Side-chain substitutions in a minibinder against a DUF3846 domain-containing protein

The target is a DUF3846 domain-containing protein from Breznakia pachnodae.

Target sequence: MGKIKVLVYEPSKMPEAREIENTLEVLQELVGGHIENVRLDCNVNLICNEEGKIKNLPPSIYLYNDVIAGTCIFAGDDRENEDYKSLDDSQIVSTILLIASHNGDYDNLLKCAKTIYYKEEVNE

Starting binder sequence: QTVLELAKEALKKAPPFLKGILREVIKVAKEYPETVEEVAPEVKKHLRKVLKLIEKNKKGEVSISRVEAQIPKAFAIIVLAILKKEAQ

This is the structural model for those sequences.
């Protein structure tokens, strides 16, 4: 029941907002193995494959003088419950812009942010 | 000081690898001046924090990753405001 809204960022693709079950099984399936968590500023967590570089997964993002390999999931940080939660709109946009600052493709990532914001969801 | 003046000051003081995103802030702020004015107080607050963090980083008091993280927060305020106006 605990679906959360996250950004999924696959190598060579644009970030995509998805609603996923907040379970270890789903997170591991998306990243393709056991997960590693990197806490970012603004209460966002980056979730990736803990063995991504060892398995030669393609690089996805360069953050903080590090390279993250393979699929990334960006989720909200629920510090009070030590859990993940949905990203809000501000976190989604700022995460997309952070990706753009490292990958240098602002026009496509701003277009992606517009698409995510205008996606037809009747529930607000 | 205007949002553009603060963003240009941050651009001058930022290390080279952060100048790209700051150029984009300036570009977007020039394209949407009315929207920027509507959110100007909040954007200015975050840009002043960017400037303060750059100075602290030069003194070795904060990591460069702190500076990196703050700029997208300021930019997101502008982008969200643009998206909200286009949805109307």
């Amino acid at each position: 029941m605990g679906k959360i809204k996250v950004l999924v960022y696959e190598p060579s693709k644009m970030p995509e907002a998805r609603e996923i079950e907040n379970t270890l099984e789903v997170l591991q399936e998306l990243v393709g193995g056991h997960i590693e968590n990197v806490r970012l500023d603004c209460n966002v967590n980056l979730i990736c494959n803990e063995e991504g570089k060892i398995k030669n997964l393609p690089p996805s993002i360069y953050l903080y003088n590090d390279v993250i390999a393979g699929t990334c999931i960006f989720a909200g940080d629920d510090r009070e419950n030590e859990d993940y939660k949905s990203l809000d709109d501000s976190q989604i946009v700022s995460t997309i812009l952070l990706i753009a600052s490292h990958n240098g493709d602002y026009d496509n990532l701003l277009k992606c942010a517009k698409t995510i914001y205008y996606k037809e969801e009747v529930n607000e | 000081q205007t949002v553009l003046e603060l963003a240009k000051e941050a651009l001058k003081k930022a290390p080279p690898f952060l100048k790209g995103i700051l150029r984009e802030v300036i570009k977007v702020a020039k394209e949407y001046p009315e929207t920027v004015e509507e959110v100007a107080p909040e954007v200015k607050k975050h840009l002043r924090k960017v400037l303060k963090l750059i100075e602290k980083n030069k003194k070795g008091e904060v990591s460069i990753s702190r500076v990196e993280a703050q700029i997208p927060k300021a930019f997101a305020i502008i982008v969200l405001a643009i998206l909200k106006k286009e949805a109307q």

All structures and binding effects described here were computed, and would need confirmation by experiment.

Trial 1 changed the binder's Leu83, in helix 4, to Phe. The substitution was predicted to be strongly beneficial and made this variant the reference, the design to beat. Leucine had rested against the target's Lys114 and Tyr117, and phenylalanine kept both while also reaching Ala113. The broad ring probably covered this helical patch better, finding nonpolar surface in the alanine methyl, the lysine stem and the tyrosine ring.

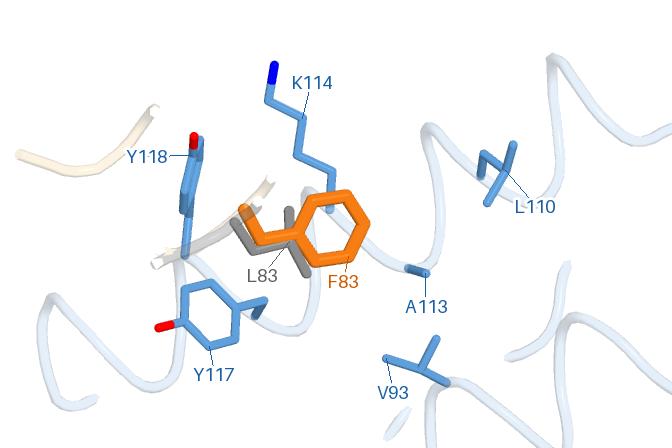
Leu83 to Phe near the target's Ala113, Lys114 and Tyr117, with the old side chain gray, the new one orange and target residues blue. Only one of the repeated predictions is pictured each time, with dashes for its possible hydrogen bonds; a bond that most other predictions lack is treated as absent in the text.

Trial 2 combined Glu24 to Arg in helix 2 with Ala69 to Gly and Phe83 to Leu in helix 4. It ranked far lower, and the reference stayed. Arginine replaced a like-charge encounter with the target's Asp107 by a salt bridge, while position 69 only grazed the target's Asp41 before and after. Leucine, however, gave up the target's Ala113. Undoing the earlier gain was the likeliest cause, although glycine may also have loosened the helix.

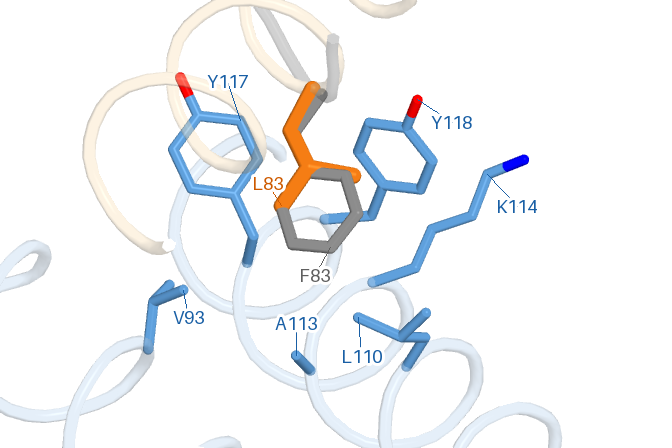
Phe83 to Leu beside the target's Ala113, Lys114 and Tyr117.

In trial 3, Phe75 of helix 4 became Leu. This was expected to hurt binding and was dropped. Both side chains lay against the target's Leu97, so the contacts alone did not explain the result. The smaller leucine may have filled the space less completely.

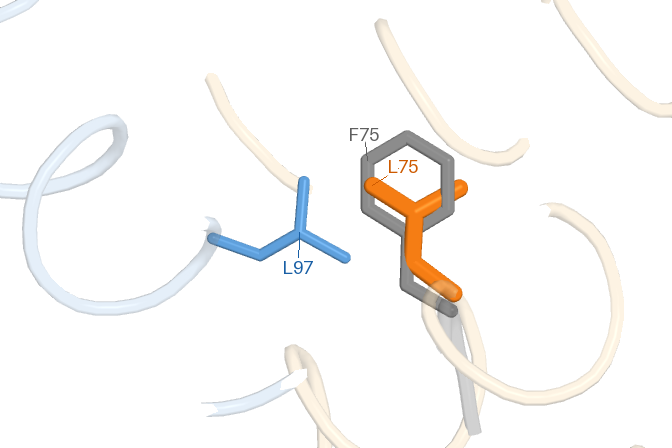
Phe75 to Leu next to the target's Leu97.

Trial 4 paired Ile21 to Met with Glu24 to Ser, both in helix 2. The modelled interface deteriorated sharply, and neither was kept. Isoleucine had touched the target's Ser101 and Tyr106, whereas methionine met only Ser101. Serine removed the charge near the target's Asp107 but hardly reached Tyr106. Reduced coverage of that tyrosine from both positions was a plausible cause.

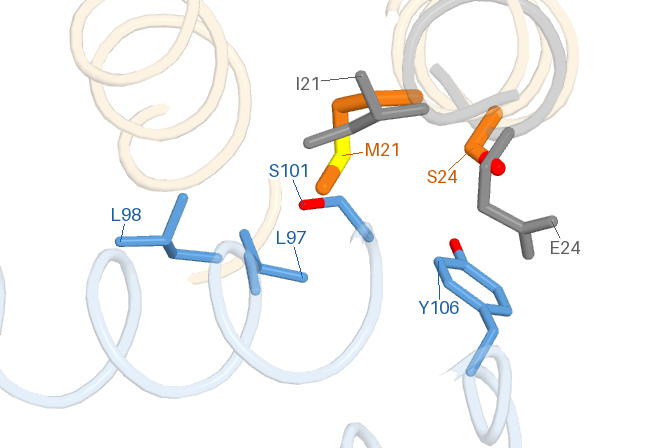
Ile21 to Met and Glu24 to Ser near the target's Ser101 and Tyr106.

Trial 5 introduced Glu86 to Gln and Ala87 to Trp at the end of helix 4. The variant was a much poorer predicted binder and was discarded. It could not be placed reliably on the target, so its contacts were unknown. In the reference, Glu86 formed a salt bridge with the target's Lys114, and Ala87 lay against the target's Tyr118. Neutral glutamine cannot form a salt bridge, and tryptophan may have been too bulky.

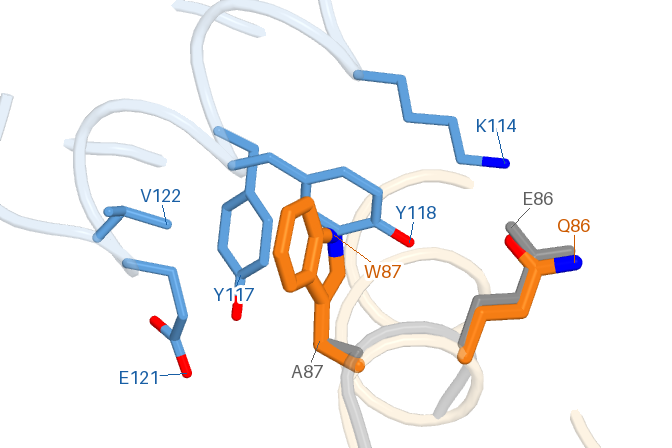
Glu86 to Gln and Ala87 to Trp, laid onto the earlier design's pose, near the target's Lys114, Tyr117 and Tyr118.

Trial 6 took Ala76 to Tyr and Glu86 to Trp, both in helix 4. The pair was predicted to be strongly deleterious, leaving the reference unchanged. The binding position was again uncertain. Ala76 had fitted against the target's Val93 and Ser94, where a large ring might have pushed the helices apart. Tryptophan also removed the charge that paired with the target's Lys114, so either substitution could have been responsible.

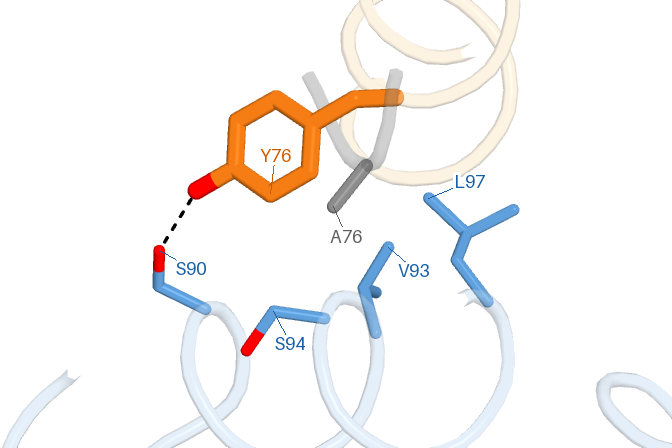
Ala76 to Tyr facing the target's Val93 and Ser94.

Trial 7 brought together Glu24 to Phe in helix 2, and Glu68 to Trp and Phe75 to His in helix 4. It ranked much lower and was set aside. Phe24 stayed against the target's Tyr106. Trp68 traded a hydrogen bond to the target's His102 for packing against that residue and Leu63, while His75 presented a more polar ring to the target's Leu97. The lost bond and the poorer hydrophobic match may both have contributed.

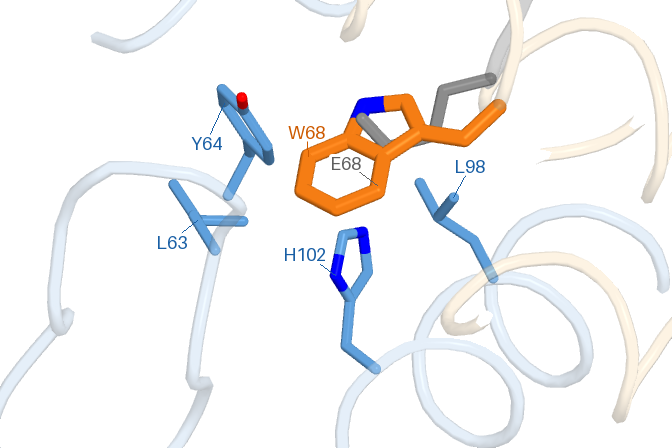
Glu68 to Trp near the target's Leu63, Tyr64 and His102.

Trial 8 changed Lys49, in helix 3, to Glu. The substitution was predicted to be neutral and was not adopted. Neither side chain made lasting contact with the target, which probably explained why even a charge reversal mattered so little.

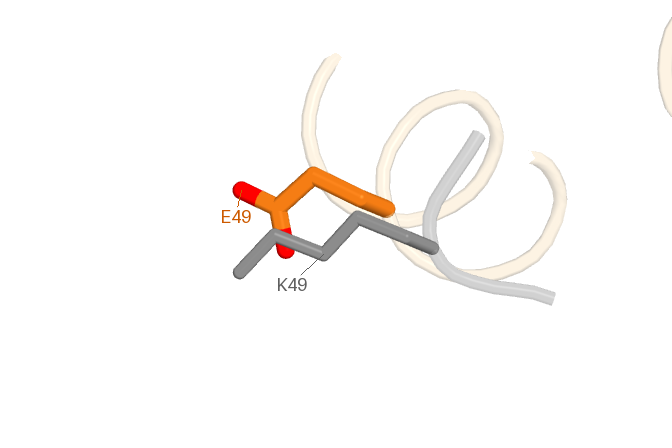
Lys49 to Glu, with no target residue close enough to be drawn.

Trial 9 combined Glu24 to Ala in helix 2 with Pro72 to Glu and Ala87 to Leu in helix 4. The modelled interface improved, and all three entered the reference. Ala24 still touched the target's Tyr106 but put no negative charge near Asp107. Glu72 retained proline's contacts with the target's Ser94, Leu97 and Leu98, and added a hydrogen bond to the Leu98 backbone. Unlike proline, glutamate can also donate a backbone hydrogen bond within its own helix. Leu87 extended alanine's contact with the target's Tyr118 to Tyr117 and Glu121.

Elsewhere, the binder's Phe17 met the target's His102, and the binder's Ser65 and Glu68 gained hydrogen bonds to the target's Asp41 and Tyr64, respectively. The binder's Lys73 left the target's Cys42. These shifts suggested a small repositioning, and no single substitution could be credited.

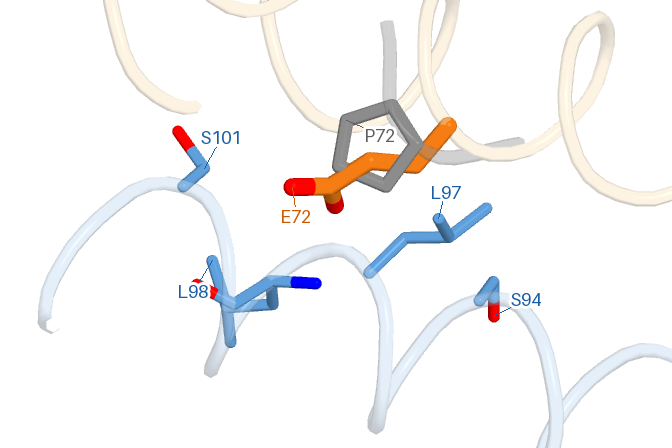
Pro72 to Glu beside the target's Ser94, Leu97 and Leu98.

Trial 10 changed Ala69 to Leu and Val79 to Thr, both in helix 4. This was expected to hurt binding greatly and was not carried forward. No dependable binding arrangement emerged. Ala69 had sat against the target's Asp41, a charged loop residue that might have suited a large hydrophobic neighbor poorly. Val79 had touched the target's Val93 and Leu110, and threonine, though similar in shape, would have brought a hydroxyl into nonpolar surroundings.

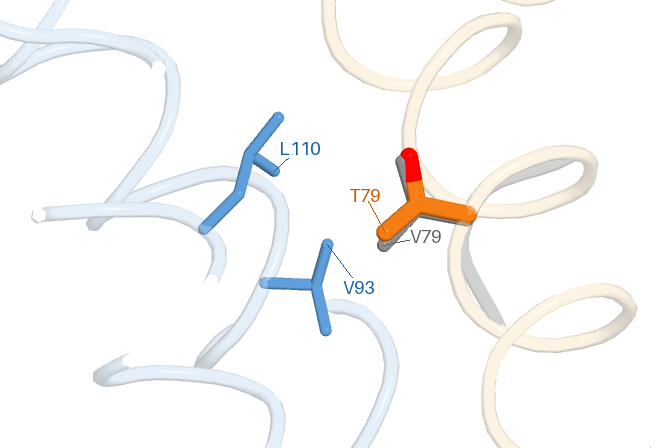
Val79 to Thr, laid onto the earlier design's pose, near the target's Val93 and Leu110.

Trial 11 paired Ala24 to Arg in helix 2 with Val79 to Ile in helix 4. The result was a better predicted binder and became the reference. Both positions kept their target partners, Tyr106 for Arg24, and Val93 and Leu110 for Ile79, while the binder's Glu68 lost a hydrogen bond to the target's Ser101. The contacts therefore offered no clear explanation. Isoleucine's extra carbon may have tightened the fit, and arginine may have suited the nearby acidic Asp107 of the target, though no salt bridge appeared this time.

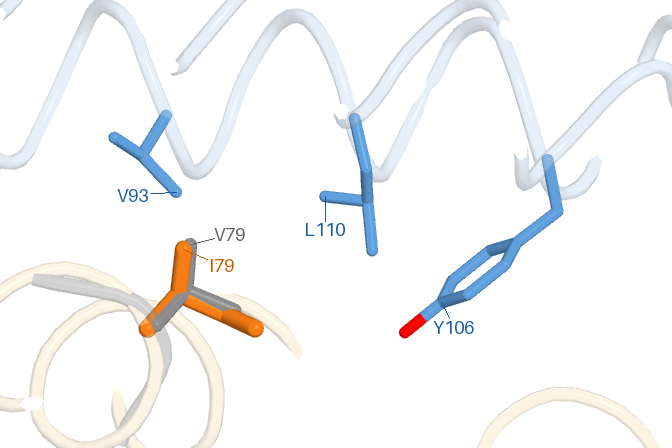
Val79 to Ile among the target's Val93, Tyr106 and Leu110.

Trial 12 made three substitutions in helix 4: Ala69 to Gly, Glu72 to Pro and Ile79 to Phe. The variant ranked far lower and was dropped. Glycine lost the target's Asp41, and phenylalanine kept the target's Leu110 but lost Val93. Proline touched the same residues as glutamate. The binder's Ser65 and Phe17 also lost target contacts, although its Lys73 and Lys84 gained some. Glycine and proline both tend to destabilize helices and, together with the bulkier ring, may have shifted the binder.

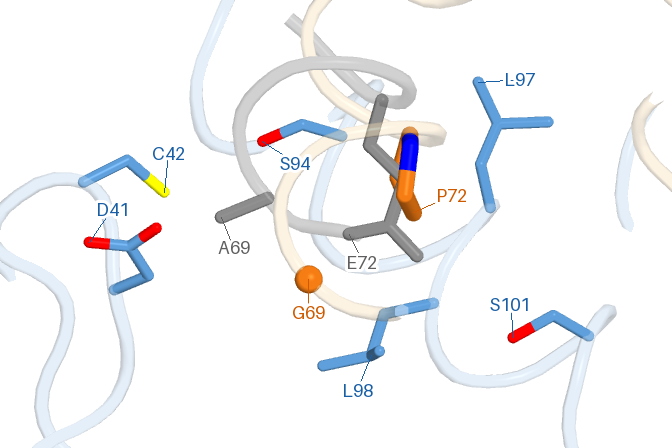
Glu72 to Pro and Ala69 to Gly near the target's Asp41, Ser94, Leu97 and Leu98.

In trial 13, Phe83 of helix 4 became Gly. The modelled interface deteriorated severely, so phenylalanine stayed. Contacts with the target's Ala113, Lys114 and Tyr117 vanished, leaving only a faint touch on Tyr118. Nearby, the binder's Glu86 lost its hydrogen bond to that Tyr118, and the binder's Leu87 left the target's Glu121. This isolated change suggested that the ring both supplied contact itself and helped seat the end of the helix.

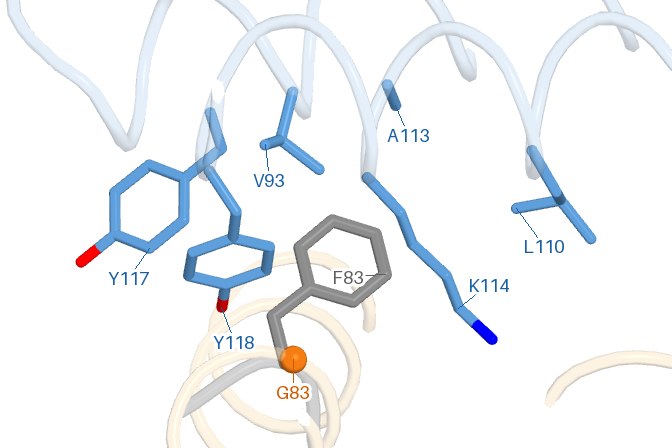
Phe83 to Gly opposite the target's Ala113, Lys114, Tyr117 and Tyr118.

Trial 14 combined Ile21 to Leu in helix 2 with Phe83 to Lys in helix 4. The pair was predicted to be highly deleterious and was not retained. Position 21 lost only a marginal contact with the target's Ser101. Lys83 formed hydrogen bonds to the backbone of the target's Ala113 and Lys114, and lay against Lys114, Tyr117 and Tyr118, with its own backbone bonding to Tyr118. These polar contacts probably could not repay the loss of the ring and the cost of stripping water from a charged group, although Leu21 may have contributed.

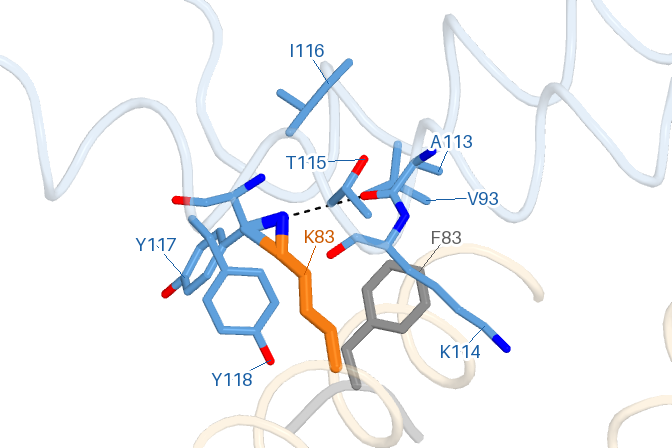
Phe83 to Lys beside the target's Ala113, Lys114, Tyr117 and Tyr118.

Trial 15 changed Leu80, in helix 4, to Asn. The variant was a far poorer predicted binder and was discarded. Leucine had spanned the target's Asp89, Ser90, Val93 and Tyr117, whereas the asparagine variant had no reliable placement. Despite the polar neighbors, this site seemed to need a hydrophobic side chain between the valine and the tyrosine.

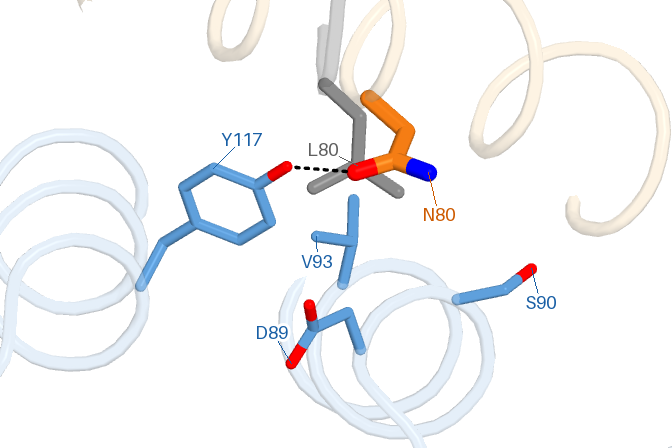
Leu80 to Asn among the target's Asp89, Ser90, Val93 and Tyr117.

Trial 16 introduced Phe17 to Tyr and Ile21 to Trp in helix 2, with Lys84 to Leu in helix 4. Together they were expected to hurt badly, and none was kept. Phe17 had rested on the target's His102, while Ile21 and Lys84 only brushed the target's Ser101 and Tyr117, respectively. The variant's position on the target was unresolved, and so was the cause, though crowding by tryptophan was one possibility.

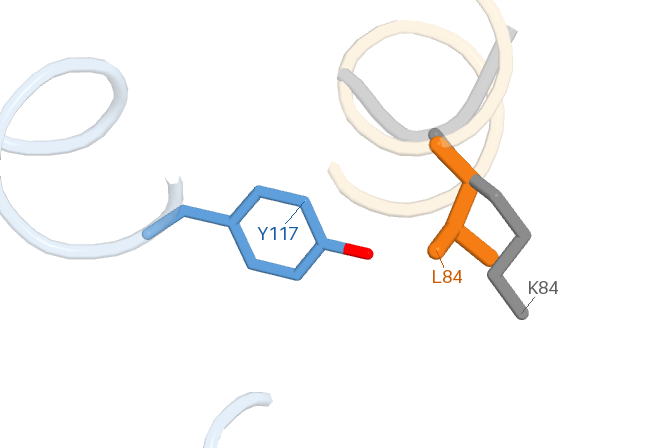
Lys84 to Leu, laid onto the earlier design's pose, near the target's Tyr117.

Trial 17 changed the binder's Ile64, in helix 4, to Val. It ranked about level with the reference, which was retained. Both side chains touched Tyr64 in a loop of the target, and the binder's Lys84 gained contact with the target's Tyr117. Isoleucine's extra carbon apparently added little here.

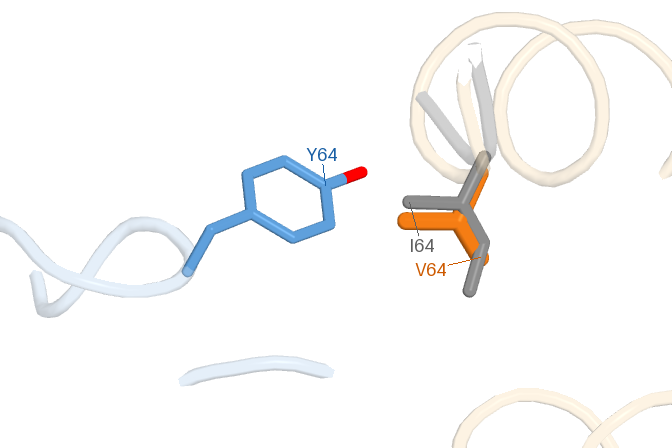
The binder's Ile64 to Val next to the target's Tyr64.

The best design overall came from trial 11. It ranked far higher than the start, had a confidently modelled interface, and carried Glu24 to Arg, Pro72 to Glu, Val79 to Ile, Leu83 to Phe and Ala87 to Leu.

Final binder sequence: QTVLELAKEALKKAPPFLKGILRRVIKVAKEYPETVEEVAPEVKKHLRKVLKLIEKNKKGEVSISRVEAQIEKAFAIIILAIFKKELQ

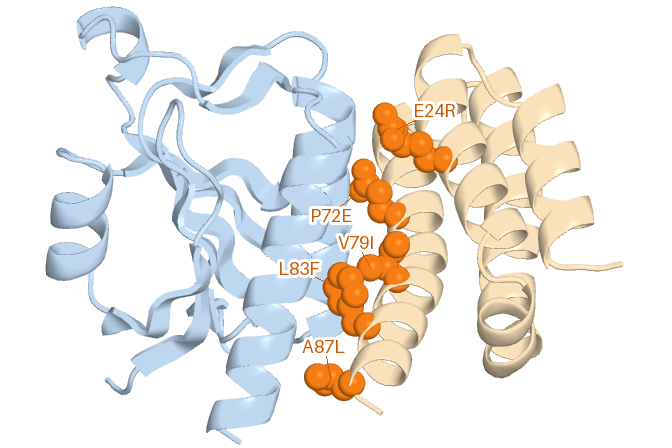
The whole final complex, with the target pale blue, the binder pale orange and side chains that differ from the start shown as orange spheres.

For this target, the predictions favored a hydrophobic face along binder helix 4. Single substitutions gave the firmest support to an aromatic ring at 83 against the target's Ala113, Lys114 and Tyr117, leucine at 80 by the target's Val93 and Tyr117, and phenylalanine at 75 on the target's Leu97. Combined substitutions pointed less certainly to small residues at 69 and 76, isoleucine at 79, leucine at 87 and glutamate rather than proline at 72.

Around that face, the favored design placed Glu86 by the target's Lys114, Glu68 by the target's His102, and Arg24 against the target's Tyr106, with no acidic group near the target's Asp107. The predictions argued against shrinking the side chains at 75, 80 and 83 or making them polar and, more tentatively, against large rings at 76 and 79 or glycine within helix 4.